Researcher: The binder covers a surface made mostly of loops, mixing nonpolar and charged side chains, on a bacterial Single Cache domain-containing protein.

The target is: MNKPLGSAHPVQSGLICCTLVAFTLLWPTTATRADEMPDYEHQSIRAIVELVNAAAAAIETQGEAVFPDFRIEGSRWFQGDRYLFVWDLEGNRQVYPPDLEHERQNLLDLQDIGGKPIGRMFVRTARDGDGQGWVHYQWNRPHDPQPVWKSTYITRATAPDGTTYLVGSGLYQPPMEKAFLVQEVRAAASLLEKQGRAAFERLRDKRDRFFFHDTYVFVTSDSGIELVNPAFPAIEGRNLWDARDMDGTYIVRNYITLAREQGSGWVHYLWPRPGMPERPARKTTYVQQVMVDGEPMIVGAGMYE

The starting 74-residue minibinder is: DQYLLFIQTNPDDPDDTAAFLVDPDESEEDAEDEARAFLRENVADDDDFSEFVLELFKRQFKRIQKKYREVKKK

Folding the sequences together gives this model.
Amino acid sequence: MNKPLGSAHPVQSGLICCTLVAFTLLWPTTATRADEMPDYEHQSIRAIVELVNAAAAAIETQGEAVFPDFRIEGSRWFQGDRYLFVWDLEGNRQVYPPDLEHERQNLLDLQDIGGKPIGRMFVRTARDGDGQGWVHYQWNRPHDPQPVWKSTYITRATAPDGTTYLVGSGLYQPPMEKAFLVQEVRAAASLLEKQGRAAFERLRDKRDRFFFHDTYVFVTSDSGIELVNPAFPAIEGRNLWDARDMDGTYIVRNYITLAREQGSGWVHYLWPRPGMPERPARKTTYVQQVMVDGEPMIVGAGMYE
Amino acid sequence: DQYLLFIQTNPDDPDDTAAFLVDPDESEEDAEDEARAFLRENVADDDDFSEFVLELFKRQFKRIQKKYREVKKK
Repeated sequence: MNKPLGSAHPVQSGLICCTLVAFTLLWPTTATRADEMPDYEHQSIRAIVELVNAAAAAIETQGEAVFPDFRIEGSRWFQGDRYLFVWDLEGNRQVYPPDLEHERQNLLDLQDIGGKPIGRMFVRTARDGDGQGWVHYQWNRPHDPQPVWKSTYITRATAPDGTTYLVGSGLYQPPMEKAFLVQEVRAAASLLEKQGRAAFERLRDKRDRFFFHDTYVFVTSDSGIELVNPAFPAIEGRNLWDARDMDGTYIVRNYITLAREQGSGWVHYLWPRPGMPERPARKTTYVQQVMVDGEPMIVGAGMYE
Repeated sequence: DQYLLFIQTNPDDPDDTAAFLVDPDESEEDAEDEARAFLRENVADDDDFSEFVLELFKRQFKRIQKKYREVKKK
């Protein structure tokens, strides 16, 4: 059960004591992890989420006593490239079937080969919000030293003794999901609202969470000026309000208009993949309006095909 | 009409790009002259470099013109 949400953590507003008693009532929500699964398009992605949620439930029931089961190759928990890992929330790895000799390490400072701070990303995912989400990074398959892109689902699990863990499993060379884009755009929007334009430095950093594989977060002003584009920095500072794609579709005008009118939504246009500037492809992009230092902007991310 | 066009500006690094807003109703000569001026002002004044980028630009501009003329005829 996710304890931090809807529990004894009311929003403080500086009210007097009488109003605090009257206004600390929160409506608890209870839902199983399976009942709140997003509408993933790919069965392989659903299978990872189901595996991780089952492992979390096992930890919540049995605590550390279940960890040996996670290491048994051929079991439901460990089949080839599909395995679980478990950390405590201080970054101490507890379960890592691919390398039992080095299983127990503190990995808070772990980076992938591209420099992504994946150790901190795992822990933050488990600590923040409802304690679940996806992390995207480069990692090697068991017995193969060549890293590939991997998407890992992380969830928080509190053992009967009160110890809190994160448990995760990932899919190598995963298909892209709309849910991945929504997660990253919402994270970027939250960062922009909190830090203002100072957040641009992180969004431009390809080693951060906001750039992975051929996916990246971009930011556009309400007037059509591209403010952040780590894949195509040549368009930063350019006014793209009138720009059309190869099929004649307005790009930036369409998604600014959508975000202005609806707050968020999906648009479609032709745009090249990172590293392939001369080959526009069909892109499906999620955009969301965000307030940055009191100014409305649009933050978005897309996937190809 | 302004069509967005990306061109690789370094043959060894596809992440090095230039972006152009082109009008497919312009002649190829006028579009090339504008692209050359843009490259000299904003990218580099290197004859070999500029000719590499201009050859890619011409190829892509012709693609845009062809699609534009097909749509315009309908």

Modeller: All structures and binding effects here come from computation, not experiment. Residues we mention numbered above 200 are the target's; the others are the binder's. Each variant is built on and compared with the reference, the best design so far.

Researcher: What about Tyr3 to Glu, Gln8 to Leu and Phe38 to Glu? On the first strand, Tyr3 lies against Arg244, Asp245, Met246 and Gly248, and Gln8 makes a backbone hydrogen bond to Glu278. Phe38, in the first helix, grazes Arg238.

Modeller: Predicted binding is greatly reduced, and no reliable pose emerges. Exchanging aromatic rings for charges may be costly, but the three effects cannot be separated.

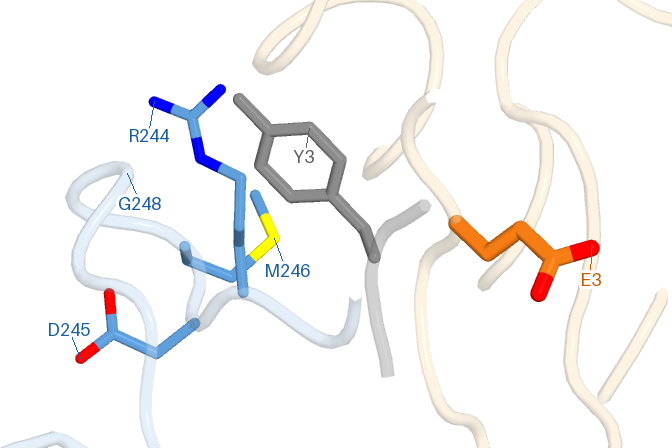
Tyr3 to Glu, with the old side chain gray, the new one orange, and target Arg244, Asp245, Met246 and Gly248 blue. Each close-up shows one of several predicted models, with close polar atoms joined by dashes; only those that persist from model to model count as bonds in the text.

Researcher: And Phe6 to Ile? This first-strand ring sits among Phe232, Ile235, Trp271, Pro272 and Pro277.

Modeller: Predicted binding is essentially unchanged, so Phe6 stays. Isoleucine keeps Phe232 and Pro277, while Tyr3 loses Met246. A smaller hydrophobic group apparently suffices.

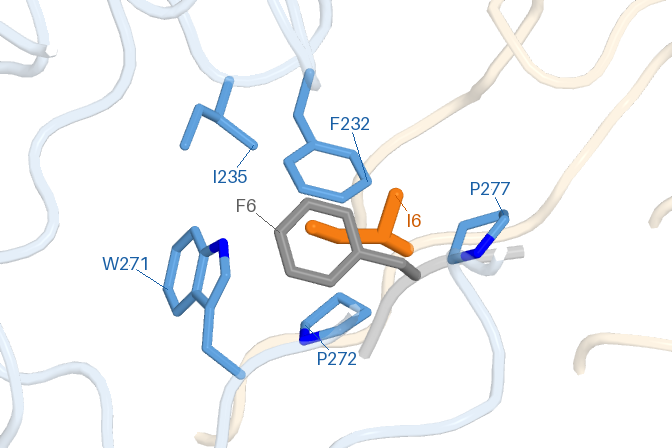
Phe6 to Ile beside target Phe232, Trp271 and Pro277.

Researcher: Gln8 to Met with Leu21 to Ala? Gln8 bonds to Glu278, and Leu21, on the second strand, rests against Ala243.

Modeller: The pair is predicted to weaken binding sharply, leaving the binder's placement uncertain. Losing either leucine's bulk or glutamine's polarity could be responsible.

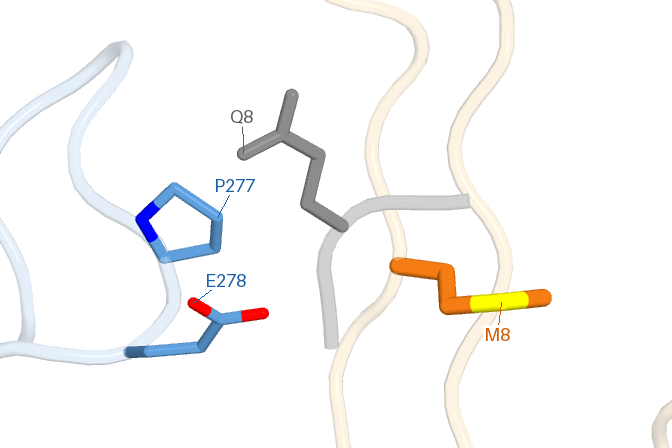
Gln8 to Met, overlaid on the earlier design's pose, near target Pro277 and Glu278.

Researcher: What does Leu4 to Thr do? Leu4, on the first strand, touches Trp271 and pairs its backbone with Arg244's.

Modeller: Predicted binding is greatly reduced, with no dependable pose. Threonine could make the same backbone bond, so its short, polar side chain probably fails to replace leucine against the tryptophan.

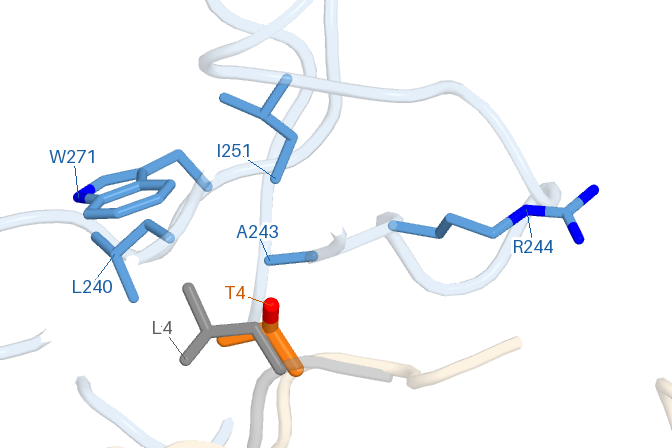
Leu4 to Thr among target Leu240, Arg244, Ile251 and Trp271.

Researcher: Asp15 to Tyr with Thr17 to Ser? Asp15, in a loop, forms a salt bridge with Lys206; Thr17, on the second strand, meets Pro277.

Modeller: Predicted binding is improved, and this becomes the reference. Tyr15 trades the salt bridge for contact with Pro274 and Gly275, Ser17 keeps Pro277, and Leu56 loosens from Glu278. Aromatic rings pack well against proline, a plausible explanation, though serine may contribute.

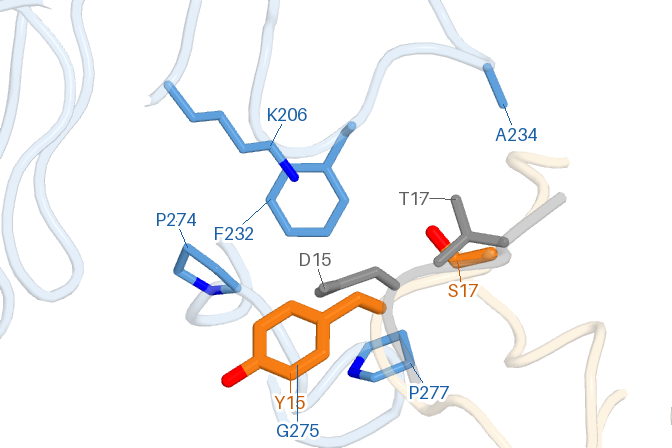
Asp15 to Tyr and Thr17 to Ser near target Lys206, Pro274, Gly275 and Pro277.

Researcher: How about Tyr3 to Phe, Ser17 to Arg and Leu56 to Phe? Tyr3 lines the Arg244 loop, Ser17 touches Pro277, and Leu56, in the second helix, brushes Glu278.

Modeller: Together they are predicted to weaken binding severely, and the pose becomes unreliable. Crowding by larger side chains or loss of tyrosine's hydroxyl might explain it.

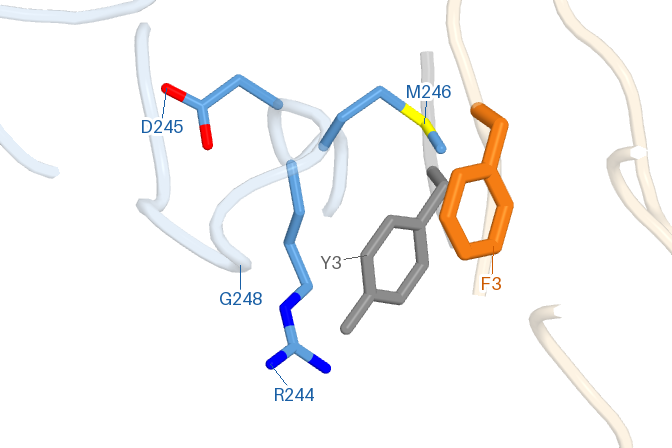
Tyr3 to Phe beside target Arg244, Asp245, Met246 and Gly248.

Researcher: And Leu56 to Asn alone, at that glancing contact with Glu278?

Modeller: This replacement is predicted to strengthen binding and joins the reference. Asn56 settles against Glu278, where a small polar amide probably suits the charged surroundings better than leucine.

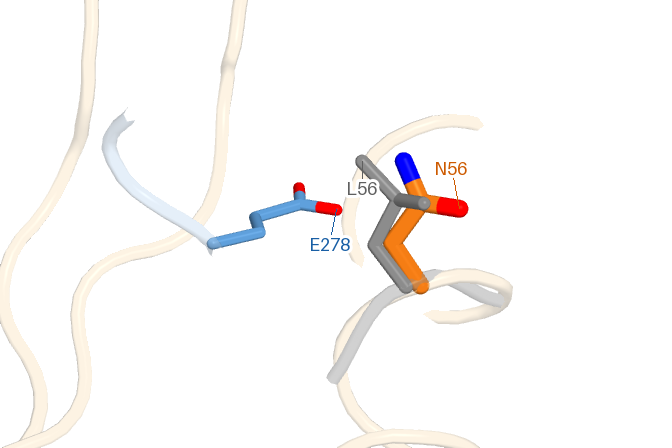
Leu56 to Asn beside target Glu278.

Researcher: Asp1 to Asn, Ile64 to Leu and Lys67 to Arg? Asp1 forms a salt bridge with Arg244. In the second helix, Ile64 and Lys67 touch Met246, and Lys67 pairs with Asp247.

Modeller: Predicted binding is improved, and all three carry forward. Asn1 only skims Arg244, Leu64 and Arg67 keep Met246, and Arg67 retains the Asp247 salt bridge. These contacts do not explain the gain.

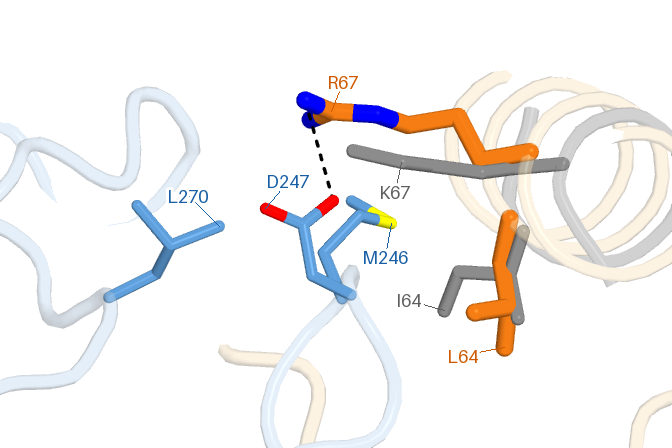
Ile64 to Leu and Lys67 to Arg near target Met246, Asp247 and Leu270.

Researcher: What about Gln60 to Leu, Lys62 to Arg and Lys74 to Arg? In the second helix, Gln60 grazes Glu278; neither nearby Lys62 nor terminal Lys74 steadily touches the target.

Modeller: Predicted binding is about the same, so the reference stands. Leu60 meets Glu278, Arg59 forms a salt bridge with it, and Val71 reaches Asp247, while the new arginines make no lasting contact. Asn56 loses Glu278, perhaps offsetting the gains.

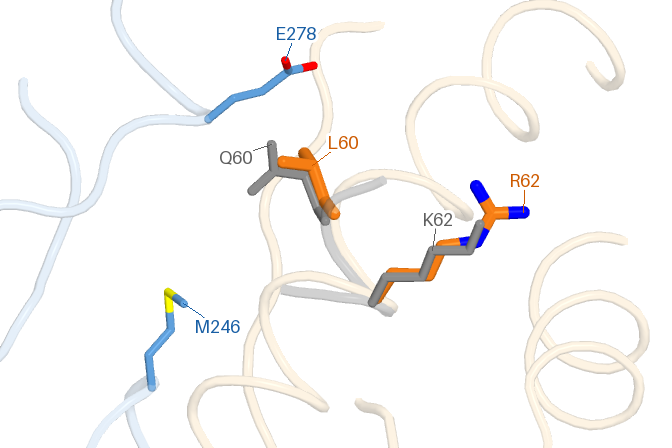
Gln60 to Leu and Lys62 to Arg with target Met246 and Glu278.

Researcher: Asn56 to Ala with Arg63 to Lys? Asn56 contacts Glu278, and Arg63, along the same helix, skims Met246, Glu278 and Pro280.

Modeller: This leaves predicted binding effectively unchanged, and neither is kept. Ala56 scarcely reaches Glu278, and Lys63 has no steady partner. The earlier gain at 56 may therefore owe more to removing leucine than to adding an amide.

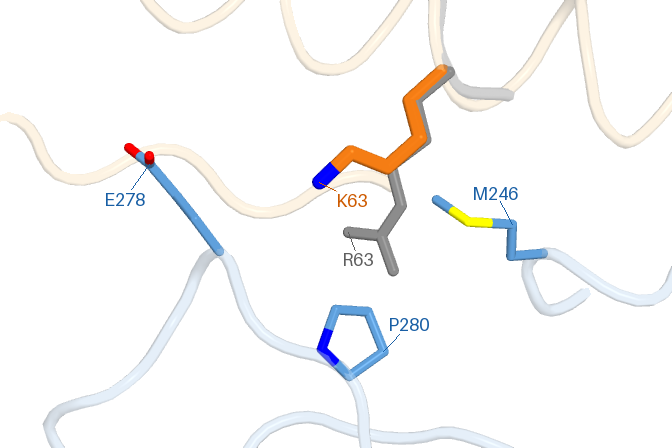
Arg63 to Lys near target Met246, Glu278 and Pro280.

Researcher: Leu21 to Val with Arg67 to Glu? Leu21 now rests on Leu240 and Ala243; Arg67 touches Met246 and pairs with Asp247.

Modeller: Predicted binding is reduced. Val21 only brushes its neighbours, and Glu67 keeps Met246 without the salt bridge, while contacts shift elsewhere. Looser packing and repulsion from Asp247 are both plausible causes.

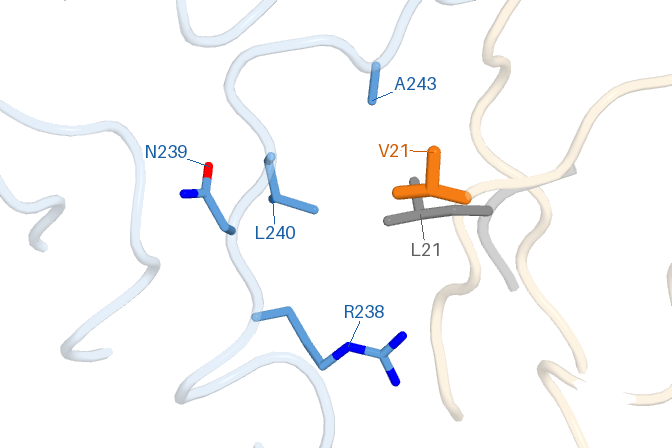
Leu21 to Val beside target Asn239, Leu240 and Ala243.

Researcher: And Ile7 to Val, Val53 to Ala and Asn56 to Ala? Ile7, on the first strand, grazes Glu278, Asn56 lies against it, and Val53, in the second helix, lacks steady target contact.

Modeller: Predicted binding is practically unchanged, and the reference stays. Val7 and Ala56 touch the target lightly, Ala53 remains unengaged, and Arg59 pairs with Glu278. These positions seem to tolerate trimming.

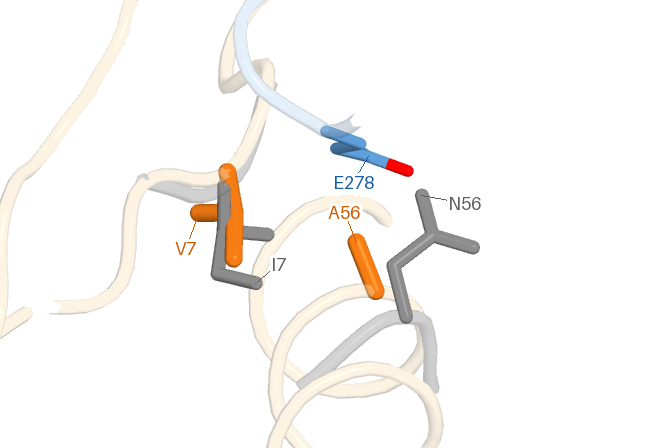
Ile7 to Val and Asn56 to Ala near target Glu278.

Researcher: What about Ile7 to Arg alone, where isoleucine just reaches Glu278?

Modeller: It is predicted to weaken binding greatly. Arg7 contacts Glu278 without a salt bridge and Leu5 gains Met246, but Phe38 loses Arg238 and Asn56 loses Glu278. A long, charged side chain may disturb the binder's own packing.

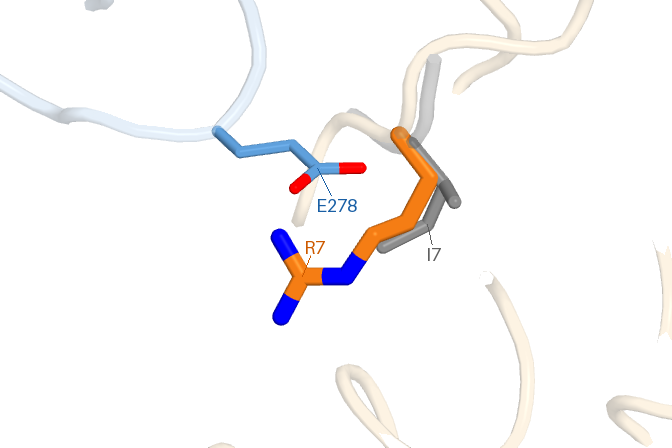
Ile7 to Arg beside target Glu278.

Researcher: Ala19 to Gln with Arg67 to Tyr? Ala19, on the second strand, makes a backbone hydrogen bond to Arg238; Arg67 engages Met246 and Asp247.

Modeller: Here predicted binding is reduced. Gln19 adds packing and a hydrogen bond to Ile235's backbone, but Phe6 loses Ile235 and Leu21 loses Leu240. Tyr67 offers Asp247 a hydrogen bond instead of a salt bridge. Displaced neighbours or the missing charge could be responsible.

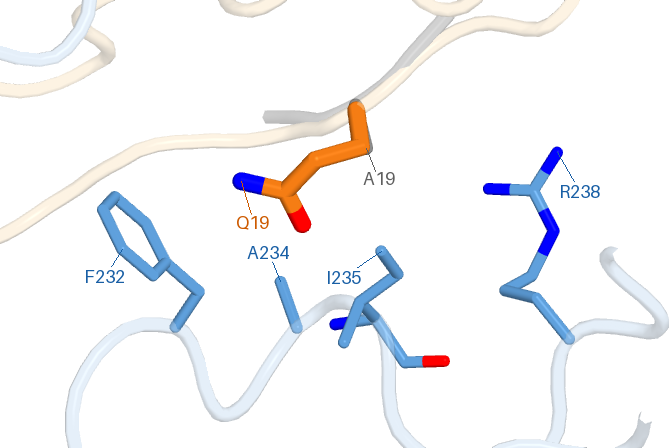
Ala19 to Gln near target Phe232, Ile235 and Arg238.

Researcher: Ile7 to His with Ala19 to Tyr? Ile7 brushes Glu278, and Ala19 bonds to Arg238.

Modeller: Predicted binding is sharply reduced. His7 hardly touches the target. Tyr19 lies against Ala234, Ile235 and Arg238, hydrogen-bonding to the arginine, but Leu21 loses Ala243 and Phe38 loses Arg238. Bulk at 19 or polarity at 7 may unsettle the fit.

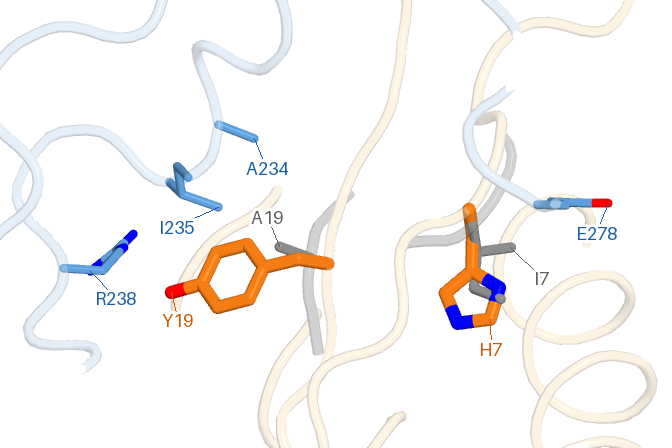
Ile7 to His and Ala19 to Tyr with target Ala234, Ile235, Arg238 and Glu278.

Researcher: How about Gln2 to Glu, Leu21 to Gly and Asn56 to Asp? Gln2, in the opening loop, touches Asp242 and pairs backbones with Arg244. Leu21 covers Leu240 and Ala243, and Asn56 meets Glu278.

Modeller: The combination is predicted to weaken binding severely. Glu2 gains a salt bridge with Arg238, but Gly21 gives up leucine's packing, Asp56 sits against Glu278, and Phe6, Gln8 and Phe38 lose contacts. A more flexible strand and neighbouring negative charges may both contribute.

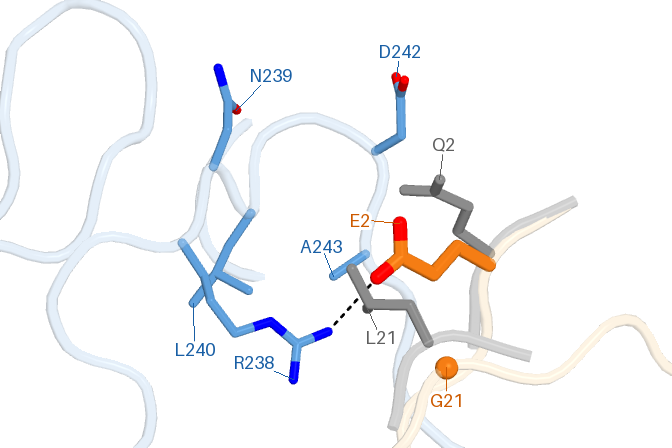
Gln2 to Glu and Leu21 to Gly near target Arg238, Leu240, Asp242 and Ala243.

Researcher: Which design comes out best overall?

Modeller: The current reference: NQYLLFIQTNPDDPYDSAAFLVDPDESEEDAEDEARAFLRENVADDDDFSEFVLENFKRQFKRLQKRYREVKKK

It carries Asp1 to Asn, Asp15 to Tyr, Thr17 to Ser, Leu56 to Asn, Ile64 to Leu and Lys67 to Arg. Predicted binding is greatly improved over the start, with a confidently modelled interface.

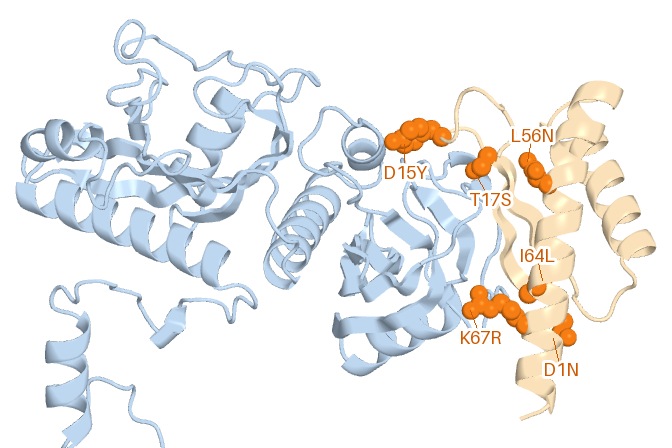
The final complex, with the target pale blue, the binder pale orange and side chains differing from the start as orange spheres.

Researcher: What does this target want from a binder?

Modeller: The predictions favor hydrophobic strand residues: leucine at 4 against Trp271, phenylalanine or isoleucine at 6 against Phe232 and Pro277, and probably leucine at 21 over Leu240 and Ala243. Backbone hydrogen bonds from positions 2, 4, 8 and 19 complement that packing. Around it, they favor tyrosine at 15 by Pro274, small neutral residues at 17 and 56, leucine at 64 on Met246, and a positive charge at 67 facing Asp247.

They argue most directly against threonine at 4 and arginine at 7. Combined replacements also caution against losing Tyr3, enlarging Ala19, shrinking Leu21, or placing acids opposite Asp247 and Glu278.